Tuning a nanobody against a Thermococcus oxidoreductase subunit

The target is the pyruvate/ketoisovalerate oxidoreductases common subunit gamma from Thermococcus kodakarensis.

Target sequence: MIEIRFHGRGGQGAVTAANILASAAFKEGKYVQAFPFFGVERRGAPVTAFTRIDDKPIRIKTQIYEPDVVVVLDPSLLDTVDVTAGLKDGGIVIVNTEKSKEEVLEKLKKKPGKLALVDATGIALEILGLPITNTAILGAVAKATGLVKLESVQEAIKETFSGALGEKNAKAAEEAFNKTVVYEL

Starting nanobody, numbered sequentially along the chain: QLQLVESGGGLVQAGGSMRLSCAASGSISIYRMGWHRQAPGKQRELVAAIRRGDTDYDDSVKGRFTISRDNTKNTVYLQMNSLKVEDTAVYYCARGYLFSRNNYQYWGQGTQVTVSS

The two are predicted to dock like this:
Amino acid sequence: MIEIRFHGRGGQGAVTAANILASAAFKEGKYVQAFPFFGVERRGAPVTAFTRIDDKPIRIKTQIYEPDVVVVLDPSLLDTVDVTAGLKDGGIVIVNTEKSKEEVLEKLKKKPGKLALVDATGIALEILGLPITNTAILGAVAKATGLVKLESVQEAIKETFSGALGEKNAKAAEEAFNKTVVYEL
Amino acid sequence: QLQLVESGGGLVQAGGSMRLSCAASGSISIYRMGWHRQAPGKQRELVAAIRRGDTDYDDSVKGRFTISRDNTKNTVYLQMNSLKVEDTAVYYCARGYLFSRNNYQYWGQGTQVTVSS
């Protein structure tokens, strides 16, 4: 079983990202769960969402306390939230950021085994015209984890968003996949 | 990039024992680690794999080989007992993606194991 926690702010689509990841894994014959956890009431406040993926049926219904993978949609959260809380030893951290490896590591309370960085905001601005990162960052997830193929992520995106919007979001995920820098720590 | 370096291979008499080691330059703790072997003229085959506490063995080595790991040293071991001439091969260490049995991203260069009769 692999457990993923998404960190975002209200309105950034962390739950949508968790659901698309689950849909991509389901298309590959995996068993999946996806669910939100809302921590605060105000707009722009920190929120989390979760995905579970396994090659056998998932019987547990509890929250994710010890993730294997953490995905940070908004880099400002690194200043105010311990995004590594409960991260398993040698776990994976994926961050939407323009910052360097060293700058990101300084803000993490726990050193991951793998760090993946991508400017998903910049990619989304170029391809979509909007700073919508929740689909683009799934390209980084595919590259860093190997949990799902990029093609499955793109298919799940196109099922979630129809027409030209779906095509642009799938392109943004591909660009993120290609541009993600992965550090084995 | 992650580097995997095998050691401990060599020549051993049939019925003997040998321990292989695989040192990783980075973390192995959440990954599926595998030992594979390739005999001359044959395809590479999985011998043993480990993810956390879960182990998987090829039927030909069950009861004779034991895979283990030390996450603090980023090292994987293969203890090989009751060795047979048929175990002669190059043995490769590999680190997989998170849980795929047949999808390994990093490979060592291999260590030769030769079992003489």
């Amino acid at each position: 079983m692999i457990e993923i926690r998404f960190h975002g702010r209200g309105g950034q689509g962390a739950v949508t990202a968790a659901n698309i990841l689950a849909s991509a894994a389901f298309k590959e014959g995996k068993y999946v769960q996806a669910f939100p956890f809302f921590g605060v009431e105000r707009r722009g406040a920190p929120v989390t969402a979760f995905t579970r993926i396994d090659d056998k049926p998932i019987r547990i219904k509890t929250q994710i306390y010890e993730p294997d993978v953490v995905v940070v949609l908004d880099p400002s959260l690194l200043d105010t939230v311990d995004v590594t809380a409960g991260l398993k030893d040698g776990g994976i951290v994926i961050v939407n950021t323009e910052k360097s490896k060293e700058e990101v590591l300084e803000k993490l309370k726990k050193k991951p085994g793998k760090l993946a960085l991508v400017d998903a905001t910049g990619i989304a601005l170029e391809i979509l015209g909007l700073p919508i990162t929740n689909t683009a960052i799934l390209g980084a997830v595919a590259k860093a984890t190997g949990l799902v193929k990029l093609e499955s992520v793109q298919e799940a995106i196109k099922e979630t968003f129809s027409g030209a919007l779906g095509e642009k979001n799938a392109k943004a995920a591909e660009e993120a996949f290609n541009k993600t820098v992965v550090y084995e720590l | 990039q992650l580097q995997l370096v095998e050691s401990g291979g060599g020549l051993v008499q049939a019925g003997g024992s040998m321990r292989l080691s695989c040192a990783a330059s980075g973390s192995i703790s959440i990954y599926r680690m595998g030992w594979h072997r390739q005999a001359p003229g044959k395809q590479r085959e999985l011998v043993a794999a480990i993810r956390r506490g879960d182990t998987d063995y090829d039927d030909s080595v069950k009861g004779r080989f034991t895979i283990s790991r030390d996450n603090t040293k980023n090292t994987v071991y293969l203890q090989m007992n009751s060795l047979k001439v048929e175990d002669t091969a190059v043995y490769y260490c590999a680190r997989g993606y998170l849980f795929s049995r047949n999808n390994y991203q990093y490979w060592g260069q291999g260590t030769q194991v030769t079992v003489s009769s």

Every structure here, and every verdict on whether a swap strengthens binding, weakens it or leaves it alone, is computed rather than measured.

The first candidate is N103E + Q105A, both in the binder's CDR3. N103 has no lasting contact with the target, and Q105 only grazes target K114. Predicted affinity is lower, so the starting design remains the baseline. The model cannot place this candidate reliably, which leaves the cause unclear, and either swap could be responsible.

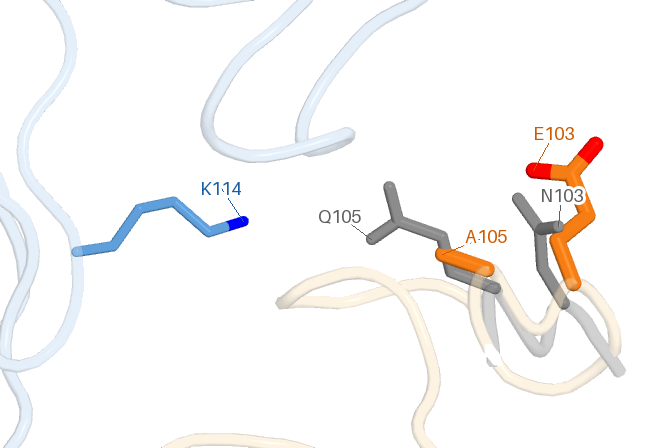
N103E + Q105A near target K114, with old side chains in gray, new ones in orange and target residues in blue. Only one of the repeated predictions is pictured each time, with dashes for its possible hydrogen bonds; the text counts only contacts that most of the models share.

I30L changes a CDR1 isoleucine that rests against target G90, G91 and I92. Predicted affinity is about the same, and the swap is not kept. Leucine holds those contacts and also reaches target D68. The two side chains are equally large and hydrophobic, which probably lets one stand in for the other on this baseline.

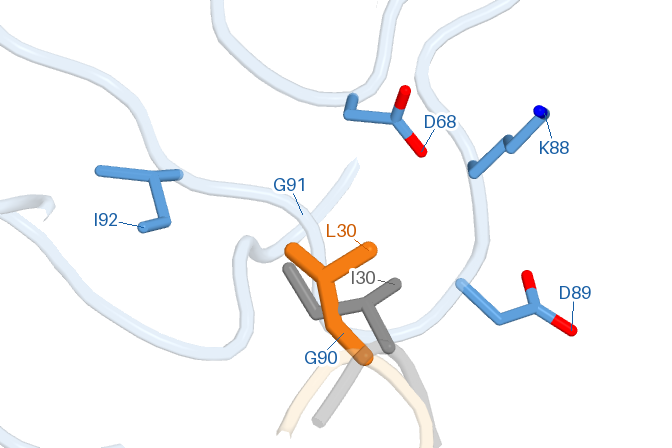
I30L among target D68, K88, D89, G90, G91 and I92.

Q105E replaces the CDR3 glutamine that lightly brushes target K114. This candidate has higher predicted affinity and becomes the baseline. Glutamate has nearly the shape of glutamine but carries a negative charge, and it forms a salt bridge with K114. That attraction appears to outweigh both the nearby like charge of target E184 and a lost contact between binder L98 and target L147.

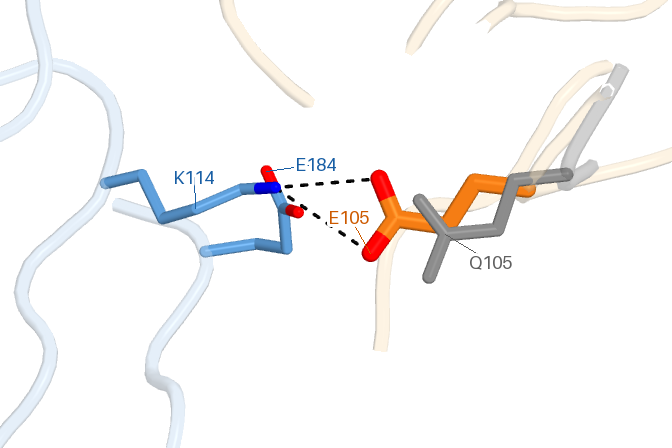
Q105E with target K114 and E184.

Next comes S27T + F99Y. In CDR1, S27 skims target D89, G90, G113 and L185, while in CDR3, F99 lies against target K30, D54 and D55. The pair lowers predicted affinity and is dropped. T27 settles against target G90 and G113, and Y99 adds target I2 and L147 and hydrogen bonds to D55. However, binder L98 loses target I92, and binder R52 loses target K88. The new contacts may not repay those losses, though the effects of the two swaps cannot be separated.

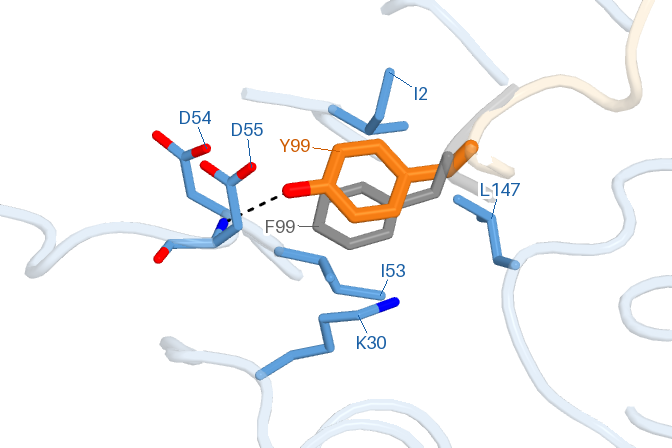
F99Y with target I2, K30, I53, D54, D55 and L147.

I30R puts arginine in place of the CDR1 isoleucine, which in this baseline sits on target G90 and G91. Predicted affinity is far lower, and isoleucine stays. No trustworthy pose emerges, but a long, charged side chain plausibly fits poorly where a compact hydrophobic one lies close to the target's backbone.

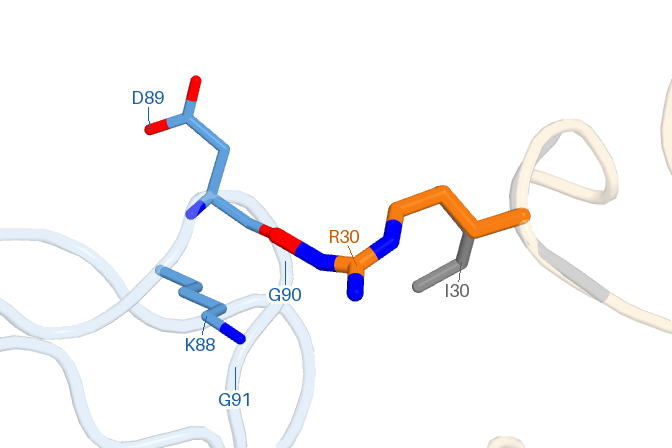
I30R near target K88, D89, G90 and G91, with the old binder laid onto the new pose.

G96A adds a methyl group to a CDR3 glycine that makes no consistent contact with the target. Predicted affinity comes out higher, and the swap joins Q105E in the baseline. Alanine has no steady target partner either. Nearby, binder L98 regains target L147 and loses I92, while binder R52 stops leaning on target K88. These exchanges do not clearly explain the gain. One possibility is that alanine, being less flexible than glycine, steadies the loop in a useful shape.

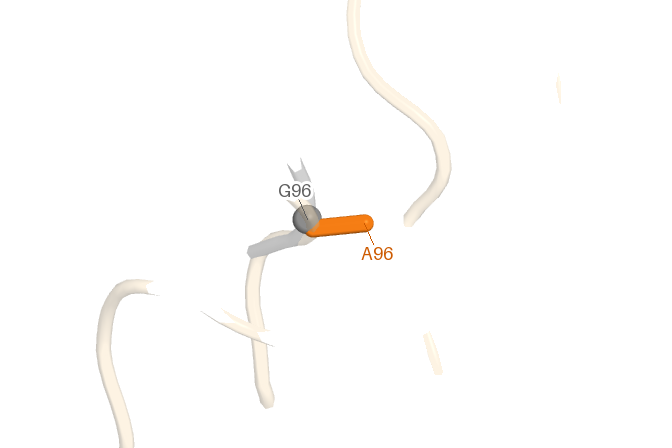
G96A, with no target residue close enough to be drawn.

S29A removes the hydroxyl from a CDR1 serine that hydrogen bonds to the backbone of target D89. The result is slightly lower predicted affinity, so the baseline stands. Alanine only grazes D89, and neighboring binder I30 loses target I92. The small cost suggests that the hydrogen bond helps but is not essential.

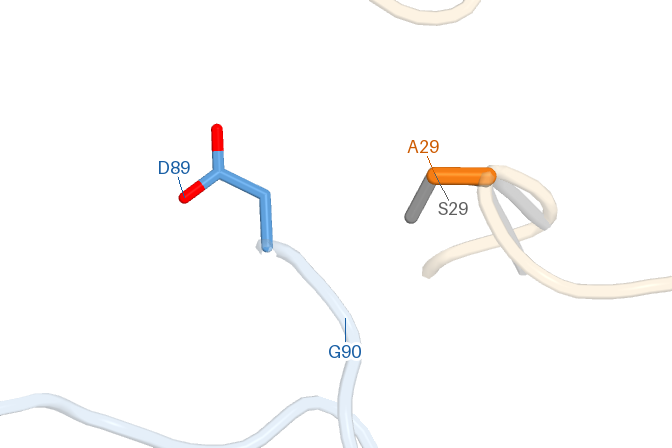
S29A beside target D89 and G90.

L98Y + F99Y alters adjacent CDR3 residues. L98 nestles against target I2, T145 and L147, with a backbone-to-backbone hydrogen bond to T145, and F99 meets target I2, K30, D54 and D55. Predicted affinity falls sharply, and neither swap is kept. The whole pose shifts: Y98 moves to target D68 and I92, while Y99 takes over the patch that leucine held. Binder L2, S29 and I30 all lose contacts. A likely reading is that the patch cannot accommodate a bulky, polar-tipped ring at position 98, although this pair does not isolate that swap.

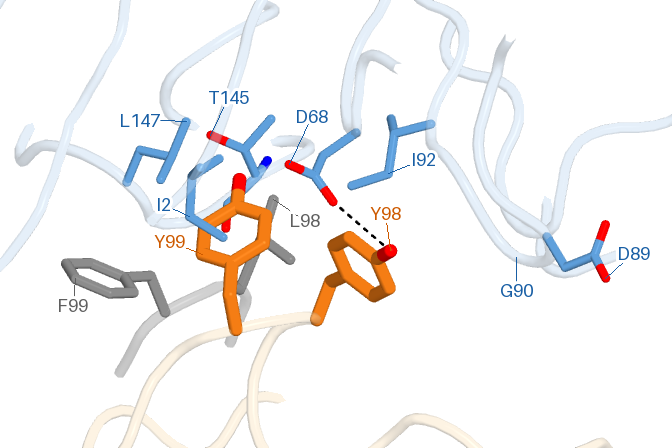
L98Y + F99Y with target I2, D68, D89, G90, I92, T145 and L147.

I30L is now tried on the baseline carrying G96A + Q105E, where the isoleucine touches target G90 and I92. Here predicted affinity is lower, and the swap is set aside. Leucine lies against target K88 and G90 instead. Binder R52 loses its salt bridge to target D68, and binder L98 loses its packing against target T145 and L147. The different branching seems to disturb distant contacts in this setting, so a swap that is neutral on one baseline need not be neutral on another.

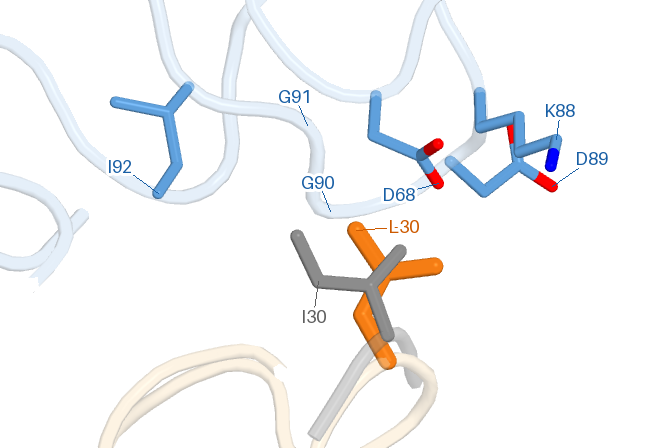
I30L beside target D68 and the stretch from K88 to I92.

I30L + F99M combines that CDR1 swap with one in CDR3. The outgoing I30 contacts target G90 and I92, and F99 contacts target I2, K30, D54 and D55. Predicted affinity is essentially unchanged, and the baseline stays. L30 meets target K88, G90 and G91, while M99 trades target D55 for the hydrophobic I53. Since I30L alone is unfavorable on this baseline, methionine probably makes up the difference, perhaps because a flexible nonpolar chain fits here better than a ring.

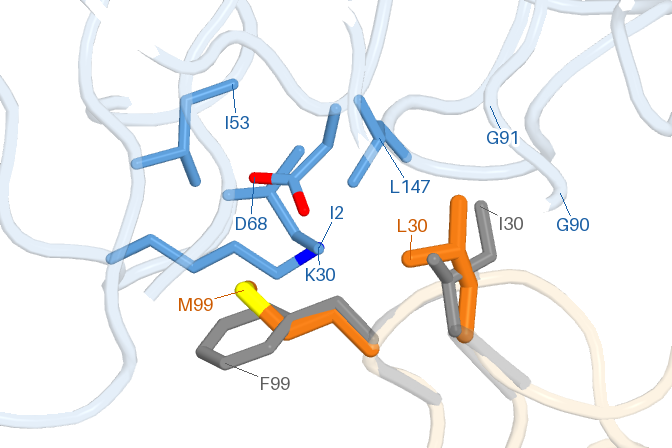
I30L + F99M with target I2, K30, I53, D68, G90, G91 and L147.

E105Q restores glutamine in CDR3, replacing the glutamate that pairs with target K114 and sits near target E184. Predicted affinity is lower, so glutamate is retained. Glutamine makes only glancing contact with K114, and a new hydrogen bond from binder Y31 to that lysine does not appear to compensate. The reversal supports the salt bridge as the reason glutamate is favored.

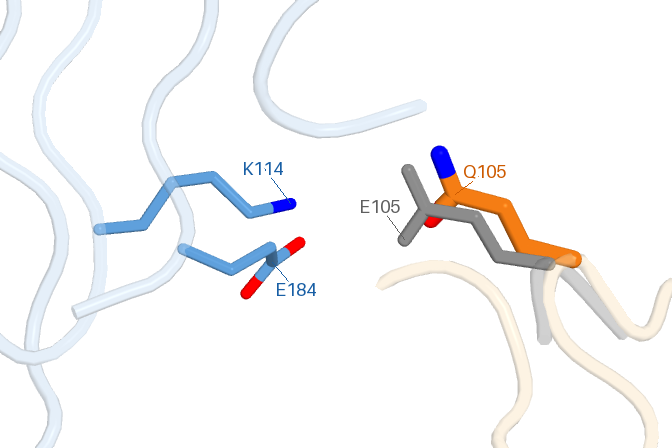
E105Q with target K114 and E184.

I30T places a smaller, polar residue at the CDR1 position that rests on target G90 and I92. The candidate is far lower in predicted affinity and is discarded. Its pose is too uncertain for contacts to be read. Threonine branches at the same carbon as isoleucine, so branching alone seems insufficient, and the position probably needs hydrophobic bulk as well.

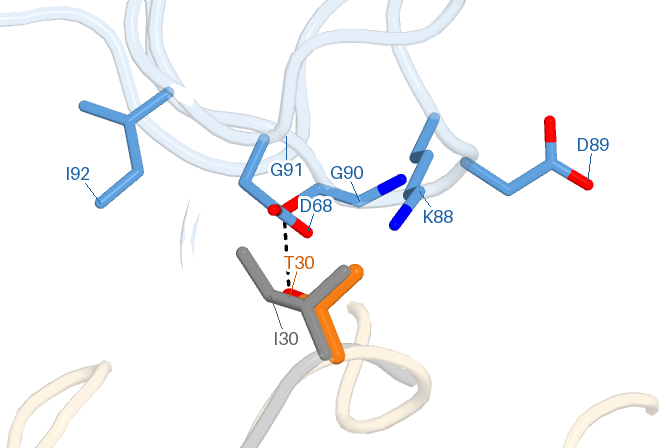
I30T among target D68, K88, D89, G90, G91 and I92.

L98M exchanges the CDR3 leucine that sits against target I2, T145 and L147 and shares a backbone hydrogen bond with T145. Predicted affinity drops, and leucine remains. Methionine touches the same residues, but the backbone bond is gone. Elsewhere, binder R51 replaces R52 as the partner of target D68, and binder L2 leaves target E184. Leucine's shape, beyond its hydrophobicity, may be what seats the loop.

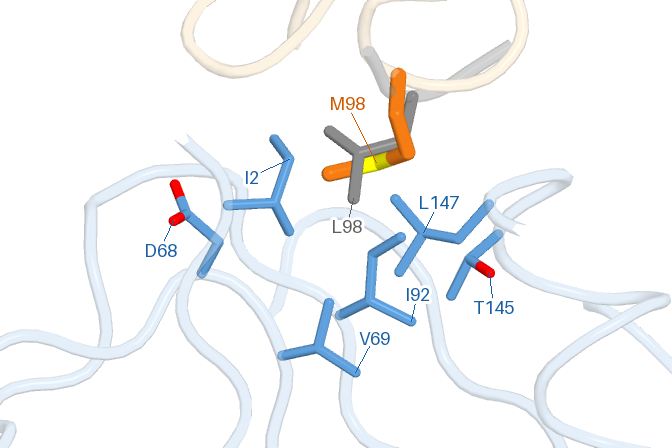
L98M with target I2, D68, V69, I92, T145 and L147.

S29A + F99L changes the CDR1 serine bonded to the backbone of target D89 and the CDR3 phenylalanine lying against target I2, K30, D54 and D55. Predicted affinity is higher, and both swaps enter the baseline. A29 gives up the hydrogen bond. L99 keeps target I2, K30 and D54, leaves D55 and picks up the hydrophobic I53 and L147, while binder L98 recovers target I92. Because S29A alone is slightly unfavorable on the same baseline, the gain most likely comes from F99L, whose smaller side chain seems to fit this nonpolar surface more closely.

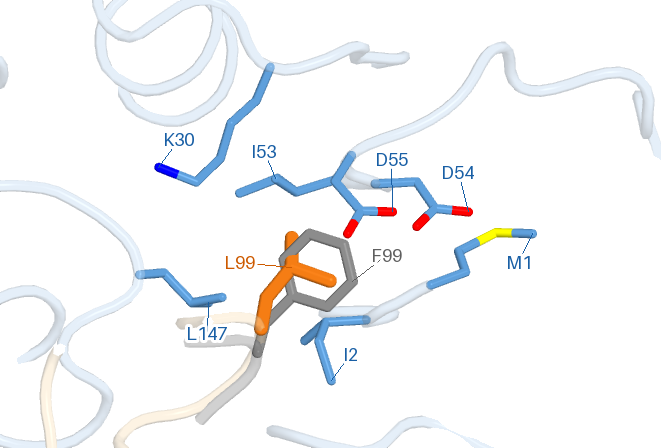
F99L with target M1, I2, K30, I53, D54, D55 and L147.

Y97E puts an acid in place of the CDR3 tyrosine that covers target T145 and G146. With this swap predicted affinity is lower, so tyrosine stays. Glutamate hardly reaches G146. Binder L98 also loses target I92 and its backbone bond to T145, and the salt bridge from binder E105 to target K114 breaks. The flat ring probably supports the surrounding loop as well as making contacts of its own.

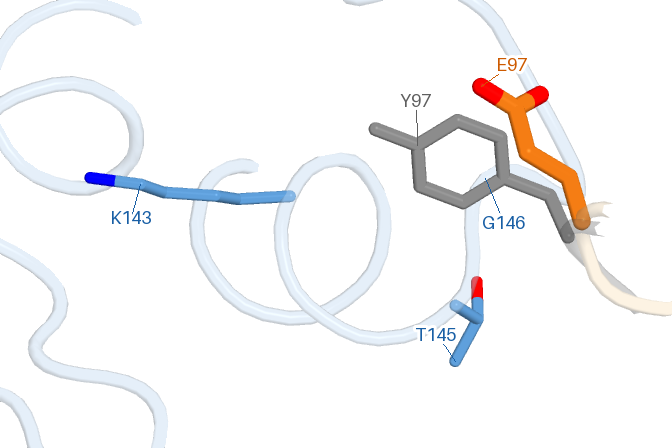
Y97E near target K143, T145 and G146.

L98H substitutes histidine for the CDR3 leucine that contacts target I2, I92, T145 and L147 and bonds to the T145 backbone. Predicted affinity is much lower, and leucine is kept. The model finds no dependable pose, but a polar ring is plausibly a poor match for this largely hydrophobic patch.

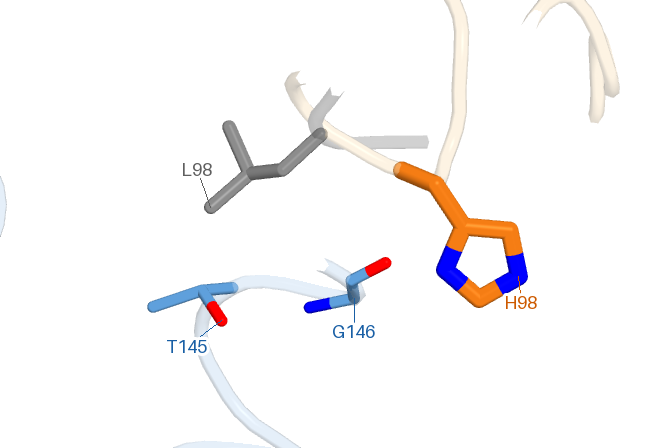
L98H near target T145 and G146, with the old binder laid onto the new pose.

R52L replaces a CDR2 arginine that forms a salt bridge with target D68, hydrogen bonds to the backbone of target M1 and lies near the positive target K88. Predicted affinity holds about level, and the swap is not adopted. Leucine has no stable target contact, though binder I30 gains target K88 and binder Q1 bonds to the backbone of target V182. The arginine's attractions may be largely offset by repulsion from K88 and the cost of shedding water.

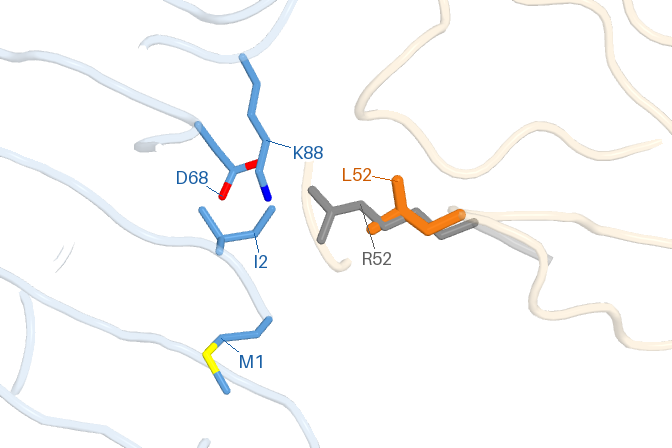
R52L with target M1, I2, D68 and K88.

Y31Q changes a CDR1 tyrosine that only skims target G90, I92 and K114. There is little difference in predicted affinity, and the baseline keeps tyrosine. Glutamine finds no steady partner, and binder L99 loses target K30. Position 31 seems to sit at the edge of the interface, where the ring contributes little.

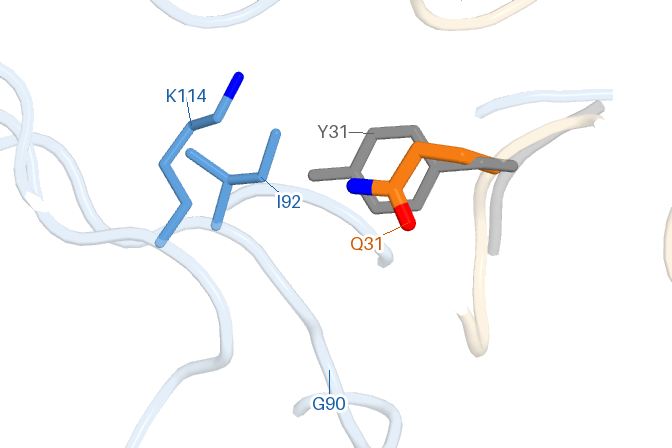
Y31Q with target G90, I92 and K114.

A29S + E105Q returns two positions to their starting residues. In CDR1, A29 lightly touches target D89, and in CDR3, E105 pairs with target K114. Predicted affinity is lower, and the baseline is unchanged. Serine regains its hydrogen bond to the D89 backbone, but glutamine forfeits the salt bridge, and binder L98 loses target I92. Given the earlier single swaps at both positions, the missing charge is the likelier cause.

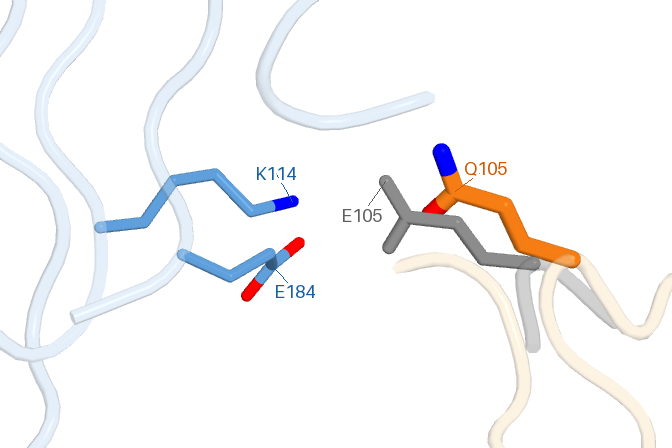
E105Q beside target K114 and E184.

The best design overall carries S29A + G96A + F99L + Q105E. Its predicted affinity is far higher than that of the starting nanobody, and its interface is modelled with moderate confidence.

Final sequence: QLQLVESGGGLVQAGGSMRLSCAASGSIAIYRMGWHRQAPGKQRELVAAIRRGDTDYDDSVKGRFTISRDNTKNTVYLQMNSLKVEDTAVYYCARAYLLSRNNYEYWGQGTQVTVSS

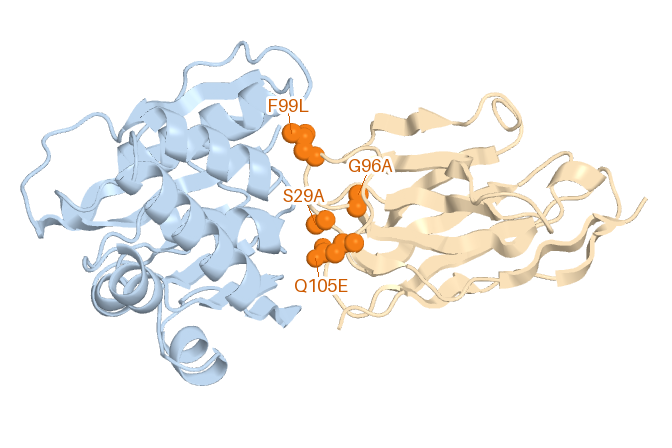
The whole final complex, with the target in pale blue, the binder in pale orange and side chains that differ from the start as orange spheres.

Against this target, the predictions favor an interface carried mainly by CDR3. Binder position 98 prefers leucine on target I2, I92, T145 and L147. Position 99 favors a nonaromatic hydrophobic side chain, with leucine reaching target I2, I53 and L147. Beside them, tyrosine at 97 covers target T145 and G146, and alanine does better than glycine at 96. Position 105 wants a negative charge facing target K114. In CDR1, position 30 needs a medium-sized hydrophobic residue, with isoleucine more dependable than leucine. Binder R95 and Y106 engage target E184, and binder R101 pairs with target D55, but no swap tests their worth.

The predictions are more forgiving at binder positions 29, 31 and 52. They argue against polar or charged residues at 30, histidine or methionine at 98, glutamate at 97 and removal of the charge at 105. Tyrosine at 98 or 99 is also doubtful, although it appears only in paired swaps.